Designing a nanobody against an archaeal DUF3800 protein

Our target is an archaeal protein containing a DUF3800 domain, and the sequence we use may be just one domain of it. The site is a surface of helices and adjoining loops, where hydrophobic side chains lie among charged ones.

Here is the target: MDLDGYNDTTTSFFTLDACDGELATQIMRVLSLNKDEIESSWKQLLSDFPKIETRLRTQGIETPDVRMSINWDDAMILFTCSLEINNQQRPIQLGEQLSKERFGRFPWGNGSATKYLIEFLRPNKSLKDSKEAYDGMMKLIVKLDSFCQSEPLGDAKYANGLGGLTICGILDKNEAHELRKFFTGRMWSVSADEPLDGGVRDAIKHLVLILKSAERRGLGVMLRSHS

And here is our starting binder, a 124-residue nanobody: QVQLQESGGGLVQAGGSLRLSCAASEHDSRIVLSGWFRQAPGKEREFVAAIELKYGYTYYADSVKGRFTISRDNAKRTQYLQMSSLKPEDTAVYYCAAARLFWDLDEPELYNYWGQGTQVTVSS

Folding the sequences together gives this model.
């Protein structure tokens, strides 16, 4: 496959990474606490989940049980601690390369398939109660696109050894499974105004293939943006 | 620190309507979710409705779907709960809330800011 057109370094793209979504939830609950509450909860979290300390020490963090001593932003901590890795210490890959490319470099909205879906999905009017199913599906798409902030977590700009990592959203394994079921359950239709013929169907096709890959392994998914 | 203040509670007859308001004392750009909970005497606080602030999607507990509508006026930093077709079982203290996380939107533990509550009483 020829990827030269897809490797333009000035064009943003997106990835779906395998993650421990339940652990990511616990990490973000603590990192979102007010400044004077965070240290005791952070210590308790490391005690409850020794994997976090192990991951941080592997990356050279000397005092991982003191949040203020870790010179990383929240995105770096979340990614490092919740990313699912294989026995070779590499990220677990989700889906085939074609689906990663079609989803991650979507030809609208600066590459964002999730924003395209948010804009152009509609309820399936030919089904009774499709509004409720549509709302459930949209809740999960919105969460994956923007799970905890109006802006992605982290900083795309790399400076002083920090940044270059941006997290859009996370679904745990149950949420990823539910989103996949909504898509394959035909509870949706397409806006008459979509700018790309077949765009919603293509975005869903490739997202479903990635989600099924996570589902087979019992994993959550993390959406990241790249500039 | 953001402070939330409810208003619009009161006594209403069954079948009637009320509109609750919740004003925020200041802007917090990290807030992504605004919602309402209620608590009847002797019961746990339960989810009523929420609105997600980036795209404006709304979510409702099954017990209020079709009768209650949540909305927001960003310019006034105010959210509203329009309650219609009220029933005696809607009697409760209603709390507005706001969260920095769009997570399990019906879990009160995940909301960062809370109002003091306003009493809604529905007589038969």
């Amino acid at each position: 496959m020829d990827l030269d057109g897809y490797n333009d370094t000035t064009t943003s793209f997106f990835t779906l990474d395998a993650c421990d979504g339940e652990l990511a939830t616990q990490i973000m609950r603590v990192l979102s606490l007010n400044k004077d509450e965070i240290e005791s909860s952070w210590k308790q979290l490391l005690s409850d989940f020794p994997k976090i300390e192990t991951r941080l020490r592997t990356q050279g963090i000397e005092t991982p049980d003191v949040r203020m001593s870790i010179n990383w932003d929240d995105a770096m901590i979340l990614f490092t601690c919740s990313l699912e890795i294989n026995n070779q210490q590499r990220p677990i890959q989700l889906g085939e390369q074609l689906s990663k490319e079609r989803f991650g470099r979507f030809p609208w909205g600066n590459g964002s398939a999730t924003k395209y879906l948010i804009e152009f999905l509609r309820p399936n009017k030919s089904l009774k109660d499709s509004k409720e199913a549509y709302d459930g599906m949209m809740k999960l798409i919105v969460k994956l696109d923007s799970f905890c902030q109006s802006e992605p977590l982290g900083d795309a700009k790399y400076a002083n050894g920090l940044g270059g990592l941006t997290i859009c959203g996370i679904l745990d394994k149950n949420e990823a499974h539910e989103l996949r079921k909504f898509f394959t359950g035909r509870m949706w239709s397409v806006s008459a105004d979509e700018p790309l013929d077949g765009g919603v169907r293509d975005a869903i096709k490739h997202l479903v293939l990635i989600l099924k890959s996570a589902e087979r392994r019992g994993l959550g998914v993390m959406l990241r943006s790249h500039s | 620190q953001v402070q939330l203040q409810e208003s619009g509670g009161g006594l209403v007859q069954a079948g009637g309507s009320l509109r609750l308001s919740c004003a925020a004392s200041e802007h917090d750009s990290r807030i992504v979710l605004s919602g309402w909970f209620r608590q009847a005497p002797g019961k746990e606080r339960e989810f009523v409705a929420a609105i997600e602030l980036k795209y404006g999607y709304t979510y409702y507990a099954d017990s209020v779907k079709g009768r209650f509508t949540i909305s927001r006026d960003n310019a006034k930093r105010t959210q509203y709960l329009q309650m219609s077709s009220l029933k005696p079982e809607d009697t409760a203290v209603y709390y507005c809330a706001a969260a920095r996380l769009f997570w399990d939107l019906d879990e009160p533990e995940l909301y960062n800011y809370w109002g003091q509550g306003t009493q809604v009483t529905v007589s038969s």

We number residues sequentially along each chain, not by an antibody scheme. Every structure and binding effect we discuss is computed, and nothing has been measured. Each design is made from, and compared with, the best so far, which we call the working design.

1. We begin with Lys54 to Met in the binder's CDR2 and Trp103 to Tyr in CDR3, a pair disfavored by the calculation. Lys54 forms a salt bridge with the target's Asp145, though it also sits near the positive Lys115. Trp103 rests against the target's Ala24, Thr25, Met28 and Phe147 and hydrogen-bonds to Thr25. Methionine cannot make the salt bridge, and tyrosine offers a smaller ring. The variant has no reliable placement on the target, and we cannot tell which mutation is responsible.

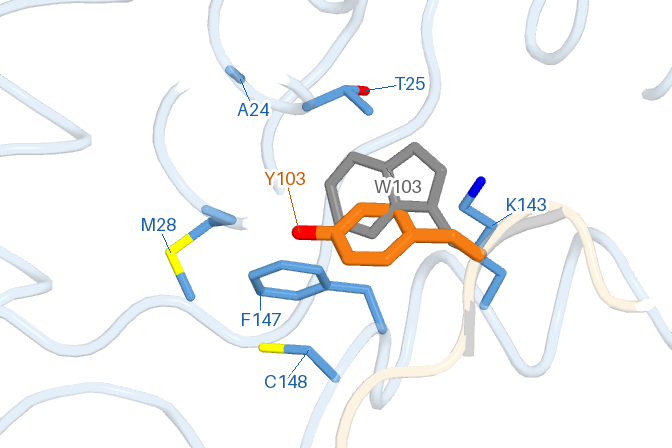
Trp103 to Tyr, overlaid on the earlier pose near Thr25, Met28 and Phe147, with the old side chain gray, the new one orange and target residues blue. The close-ups each come from a single predicted structure, whose polar contacts are dashed; some don't hold up in repeat predictions, and the text doesn't count them.

2. Next come Ser29 to Lys in CDR1 and Tyr55 to Asp in CDR2. The design comes out behind in the prediction. Ser29 only grazes the target's Ser150, whereas Tyr55 lies against the target's Ile118 and Val142 and hydrogen-bonds to Asp145. Aspartate would remove the ring and bring a negative charge toward another. That is a plausible cause, but the new pose is uncertain and the lysine may contribute.

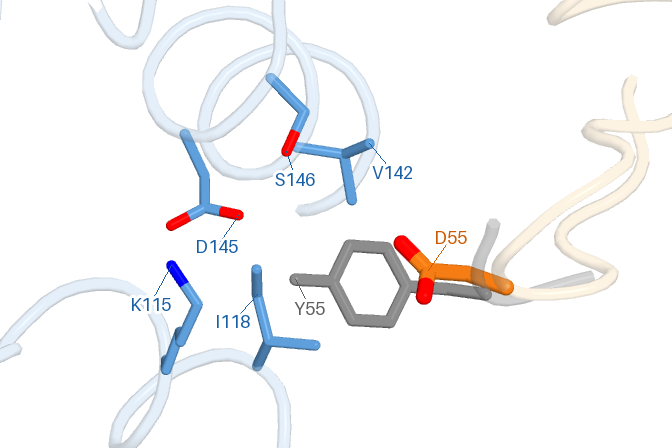
Tyr55 to Asp, overlaid on the earlier pose beside Ile118, Val142 and Asp145.

3. Tyr55 to Gln, together with Phe102 to Tyr in CDR3, is expected to hurt. Phe102 nestles against the target's Val142, Lys143 and Phe147, and its backbone hydrogen-bonds to that of Phe147. An added hydroxyl may fit poorly there, while glutamine gives up the ring at 55. With no dependable pose, both explanations stay open.

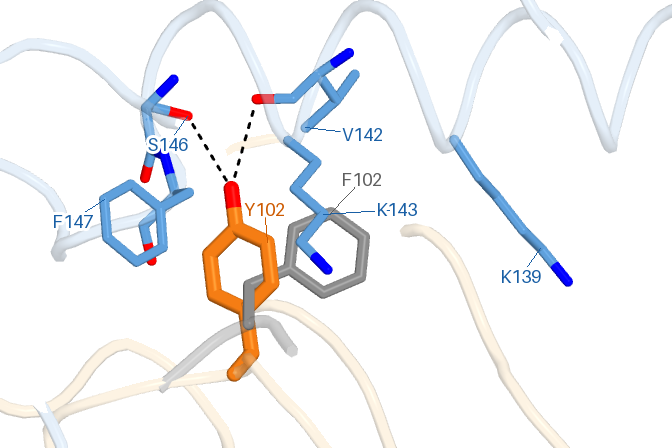
Phe102 to Tyr, with the target's Val142, Lys143 and Phe147.

4. Now we take Tyr55 to Thr and, in CDR3, Leu105 to Phe. The calculation disfavors them. Threonine is probably too short to cover the target's Ile118 and Val142 as tyrosine does, and phenylalanine adds bulk where Leu105 leans on the target's Lys139. Again the complex is too uncertain to show new contacts.

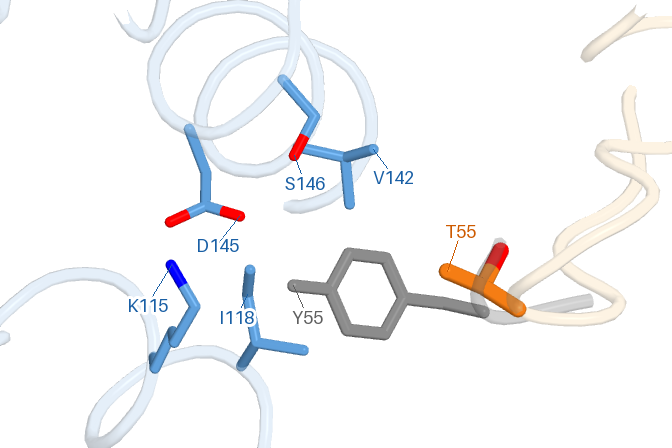
Tyr55 to Thr, overlaid on the earlier pose near Ile118, Val142 and Asp145.

5. With Tyr55 to Trp and Arg100 to Ile in CDR3, the design falls behind in the prediction. Arg100 hydrogen-bonds to the target's Asn34 and to the backbone of Ser32, which an isoleucine side chain cannot do. Tryptophan keeps position 55 aromatic but may be too large. No trustworthy pose emerges, and we cannot separate the two effects.

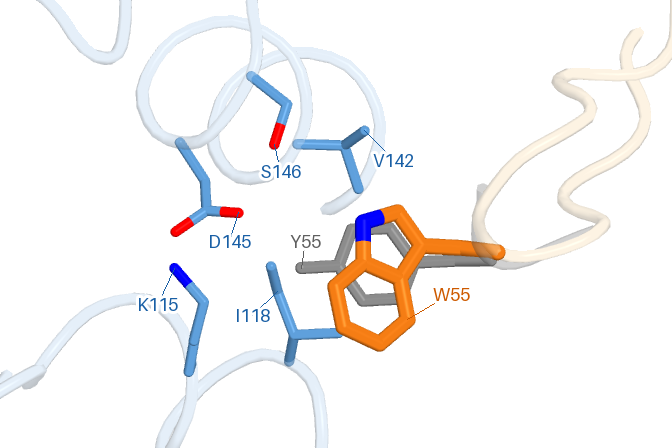
Tyr55 to Trp, overlaid on the earlier pose next to Ile118, Val142 and Asp145.

6. Glu52 to Asp in CDR2 and Leu110 to Asp in CDR3 come out ahead in the prediction. Where Leu110 simply rests on the target's Arg29, Asp110 forms a salt bridge with it. The shorter acid at 52 draws back from the target's Val142, and Trp103 loses contact with Met28. The charge pair is the likeliest source of the gain, although the mutations arrive together. Both go into the working design.

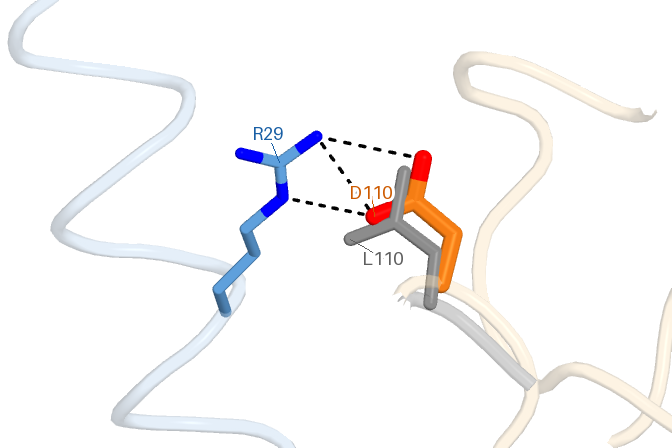
Leu110 to Asp, beside the target's Arg29.

7. On its own, Tyr57 to Asp in CDR2 is strongly disfavored by the calculation. In the working design, this ring lies on the target's Met138. A short, charged side chain is a poor partner for that hydrophobic surface, which may be why the binder no longer settles into a clear pose.

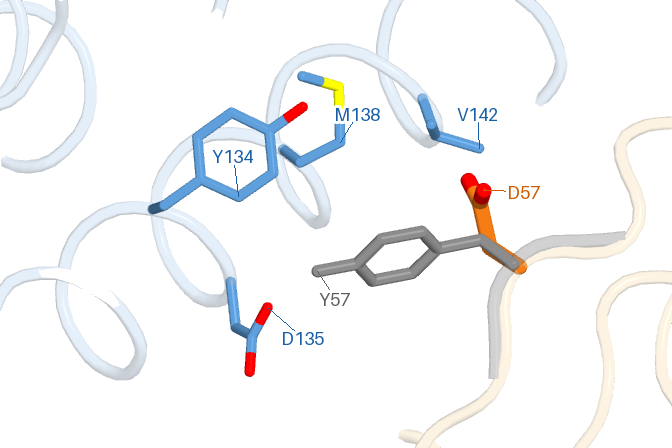
Tyr57 to Asp, overlaid on the earlier pose near Tyr134, Met138 and Val142.

8. Tyr59 to Met, also in CDR2, is expected to hurt a great deal. Tyr59 lies against the target's Lys139, and a flat ring makes a good resting surface for a lysine's long chain. Flexible methionine apparently cannot stand in for it, and the binder's placement becomes unreliable.

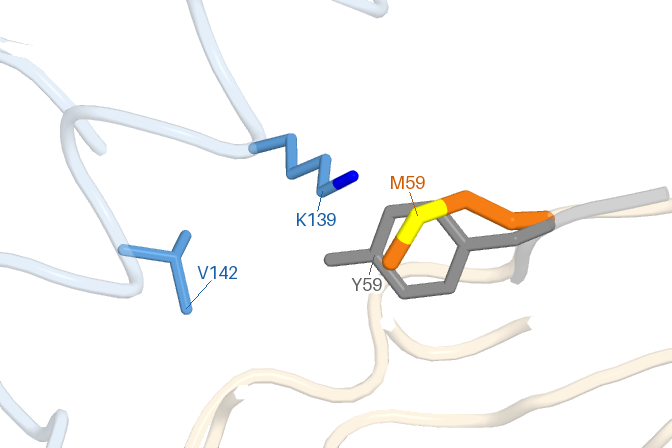
Tyr59 to Met, with the target's Lys139 and Val142.

9. In CDR3, Leu101 to Ile and Glu107 to Arg are favored by the calculation. Leu101 touches the target's Met28, Arg29 and Cys148, and isoleucine keeps only Cys148, while Trp103 regains Met28. Glu107 has no lasting contact, but Arg107 lies against the target's Arg29. Arginines can stack despite their like charges, so that may help, though we cannot credit either mutation alone. We carry both forward.

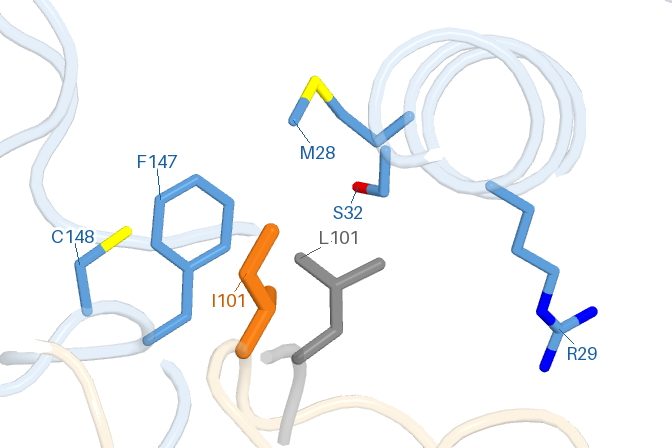
Leu101 to Ile, among the target's Met28, Arg29 and Cys148.

10. We now combine Tyr57 to Asp with Arg107 to Tyr, and the design comes out far behind in the prediction. At this stage Tyr57 covers the target's Ile118, Met138 and Val142 and hydrogen-bonds to Tyr134, while Arg107 lies on Arg29. The variant finds no convincing pose. Losing the ring at 57 could be enough, as design 7 suggests, so we learn little about 107.

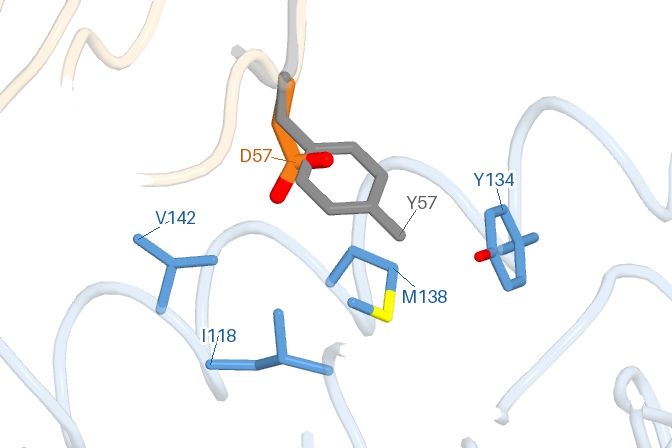
Tyr57 to Asp, overlaid on the earlier pose with Ile118, Tyr134, Met138 and Val142.

11. Ile31 to Asn in CDR1, with Tyr55 to Phe, leaves the prediction about level. Ile31 has no steady partner, and asparagine just brushes the target's Gln149. Phe55 stays on the target's Ile118 and Val142 but loses the hydrogen bond to Asp145. Unless the asparagine is compensating, the ring seems to matter more than its hydroxyl. We keep the working design as it is.

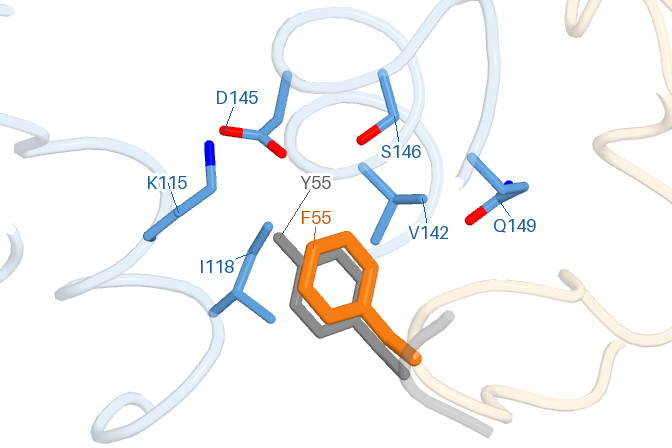
Tyr55 to Phe, near the target's Ile118, Val142 and Asp145.

12. Arg107 to Tyr, this time alone, is heavily disfavored by the calculation. Tyrosine still lies against the target's Arg29 and even removes the meeting of like charges. The contacts do not explain so large a drop.

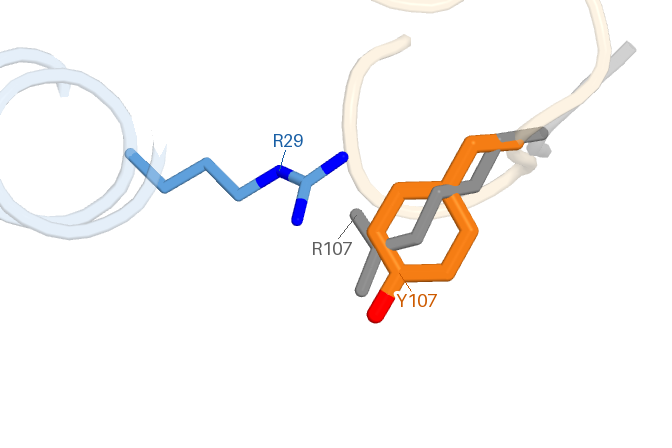
Arg107 to Tyr, next to the target's Arg29.

13. Trp103 to Gly is expected to help greatly. Tryptophan rests on the target's Thr25, Met28 and Phe147, with a backbone hydrogen bond to Lys143, while glycine merely skims Lys143. Elsewhere, the binder's Arg100 closes onto the target's Ser32 and Ile101 onto Arg29, though Lys54 stops leaning on Ser146. Perhaps removing the bulky ring, or freeing the backbone, lets CDR3 seat better. This becomes the working design.

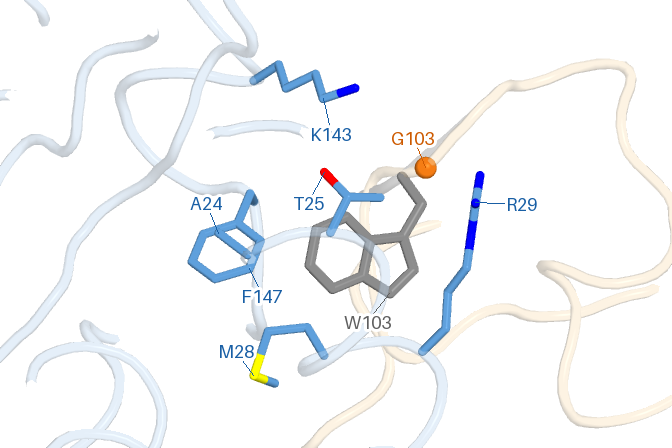
Trp103 to Gly, with the target's Thr25, Met28, Lys143 and Phe147.

14. Asp110 to Gln comes out behind in the prediction. Aspartate forms a salt bridge with the target's Arg29, whereas neutral glutamine makes only glancing contact with Arg29 and Thr25. The binder's Asp104 also loses its salt bridge to Arg29, and Arg107 loses touch with it. We infer that the charge at 110 helps hold this cluster together, and we keep the aspartate.

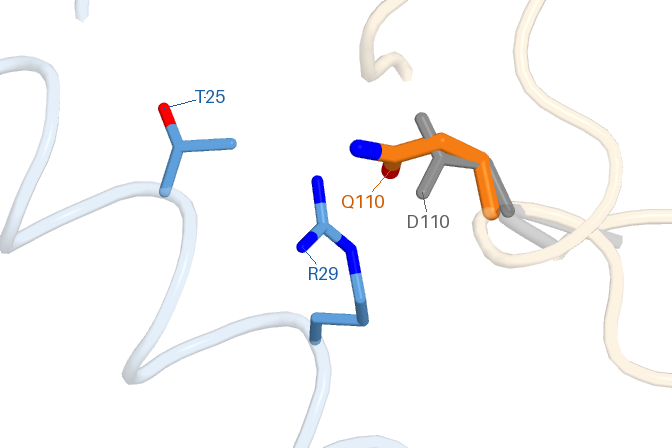
Asp110 to Gln, near the target's Thr25 and Arg29.

The best overall is design 13, which carries Glu52 to Asp, Leu101 to Ile, Trp103 to Gly, Glu107 to Arg and Leu110 to Asp. It comes out far ahead of the start in the prediction, with a confidently modelled interface.

Here is its sequence: QVQLQESGGGLVQAGGSLRLSCAASEHDSRIVLSGWFRQAPGKEREFVAAIDLKYGYTYYADSVKGRFTISRDNAKRTQYLQMSSLKPEDTAVYYCAAARIFGDLDRPEDYNYWGQGTQVTVSS

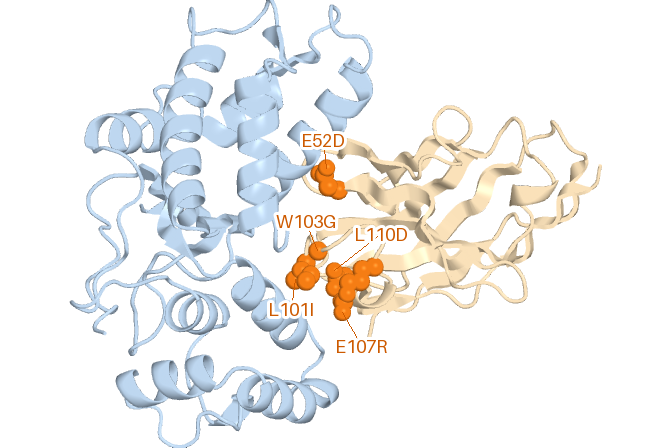
The final complex, with the target pale blue, the binder pale orange and the side chains that differ from the start as orange spheres.

So what does this target want? In CDR2, the predictions favor aromatic rings: Tyr57 over the target's Met138 and Val142, Tyr59 on Lys139, and tyrosine or perhaps phenylalanine at 55, against Ile118 and Val142. In CDR3, they favor an acid at 110 to pair with the target's Arg29, arginine alongside at 107, and glycine rather than tryptophan at 103.

The modelled interface also rests on the binder's Lys54 pairing with Asp145, Arg100 bonding to Ser32 and Asn34, and Phe102 fitting against Val142 and Phe147, although none of these is tested alone. The predictions argue against aspartate at 57, methionine at 59, tyrosine at 107 and glutamine at 110, and less firmly against small or polar side chains in place of the ring at 55.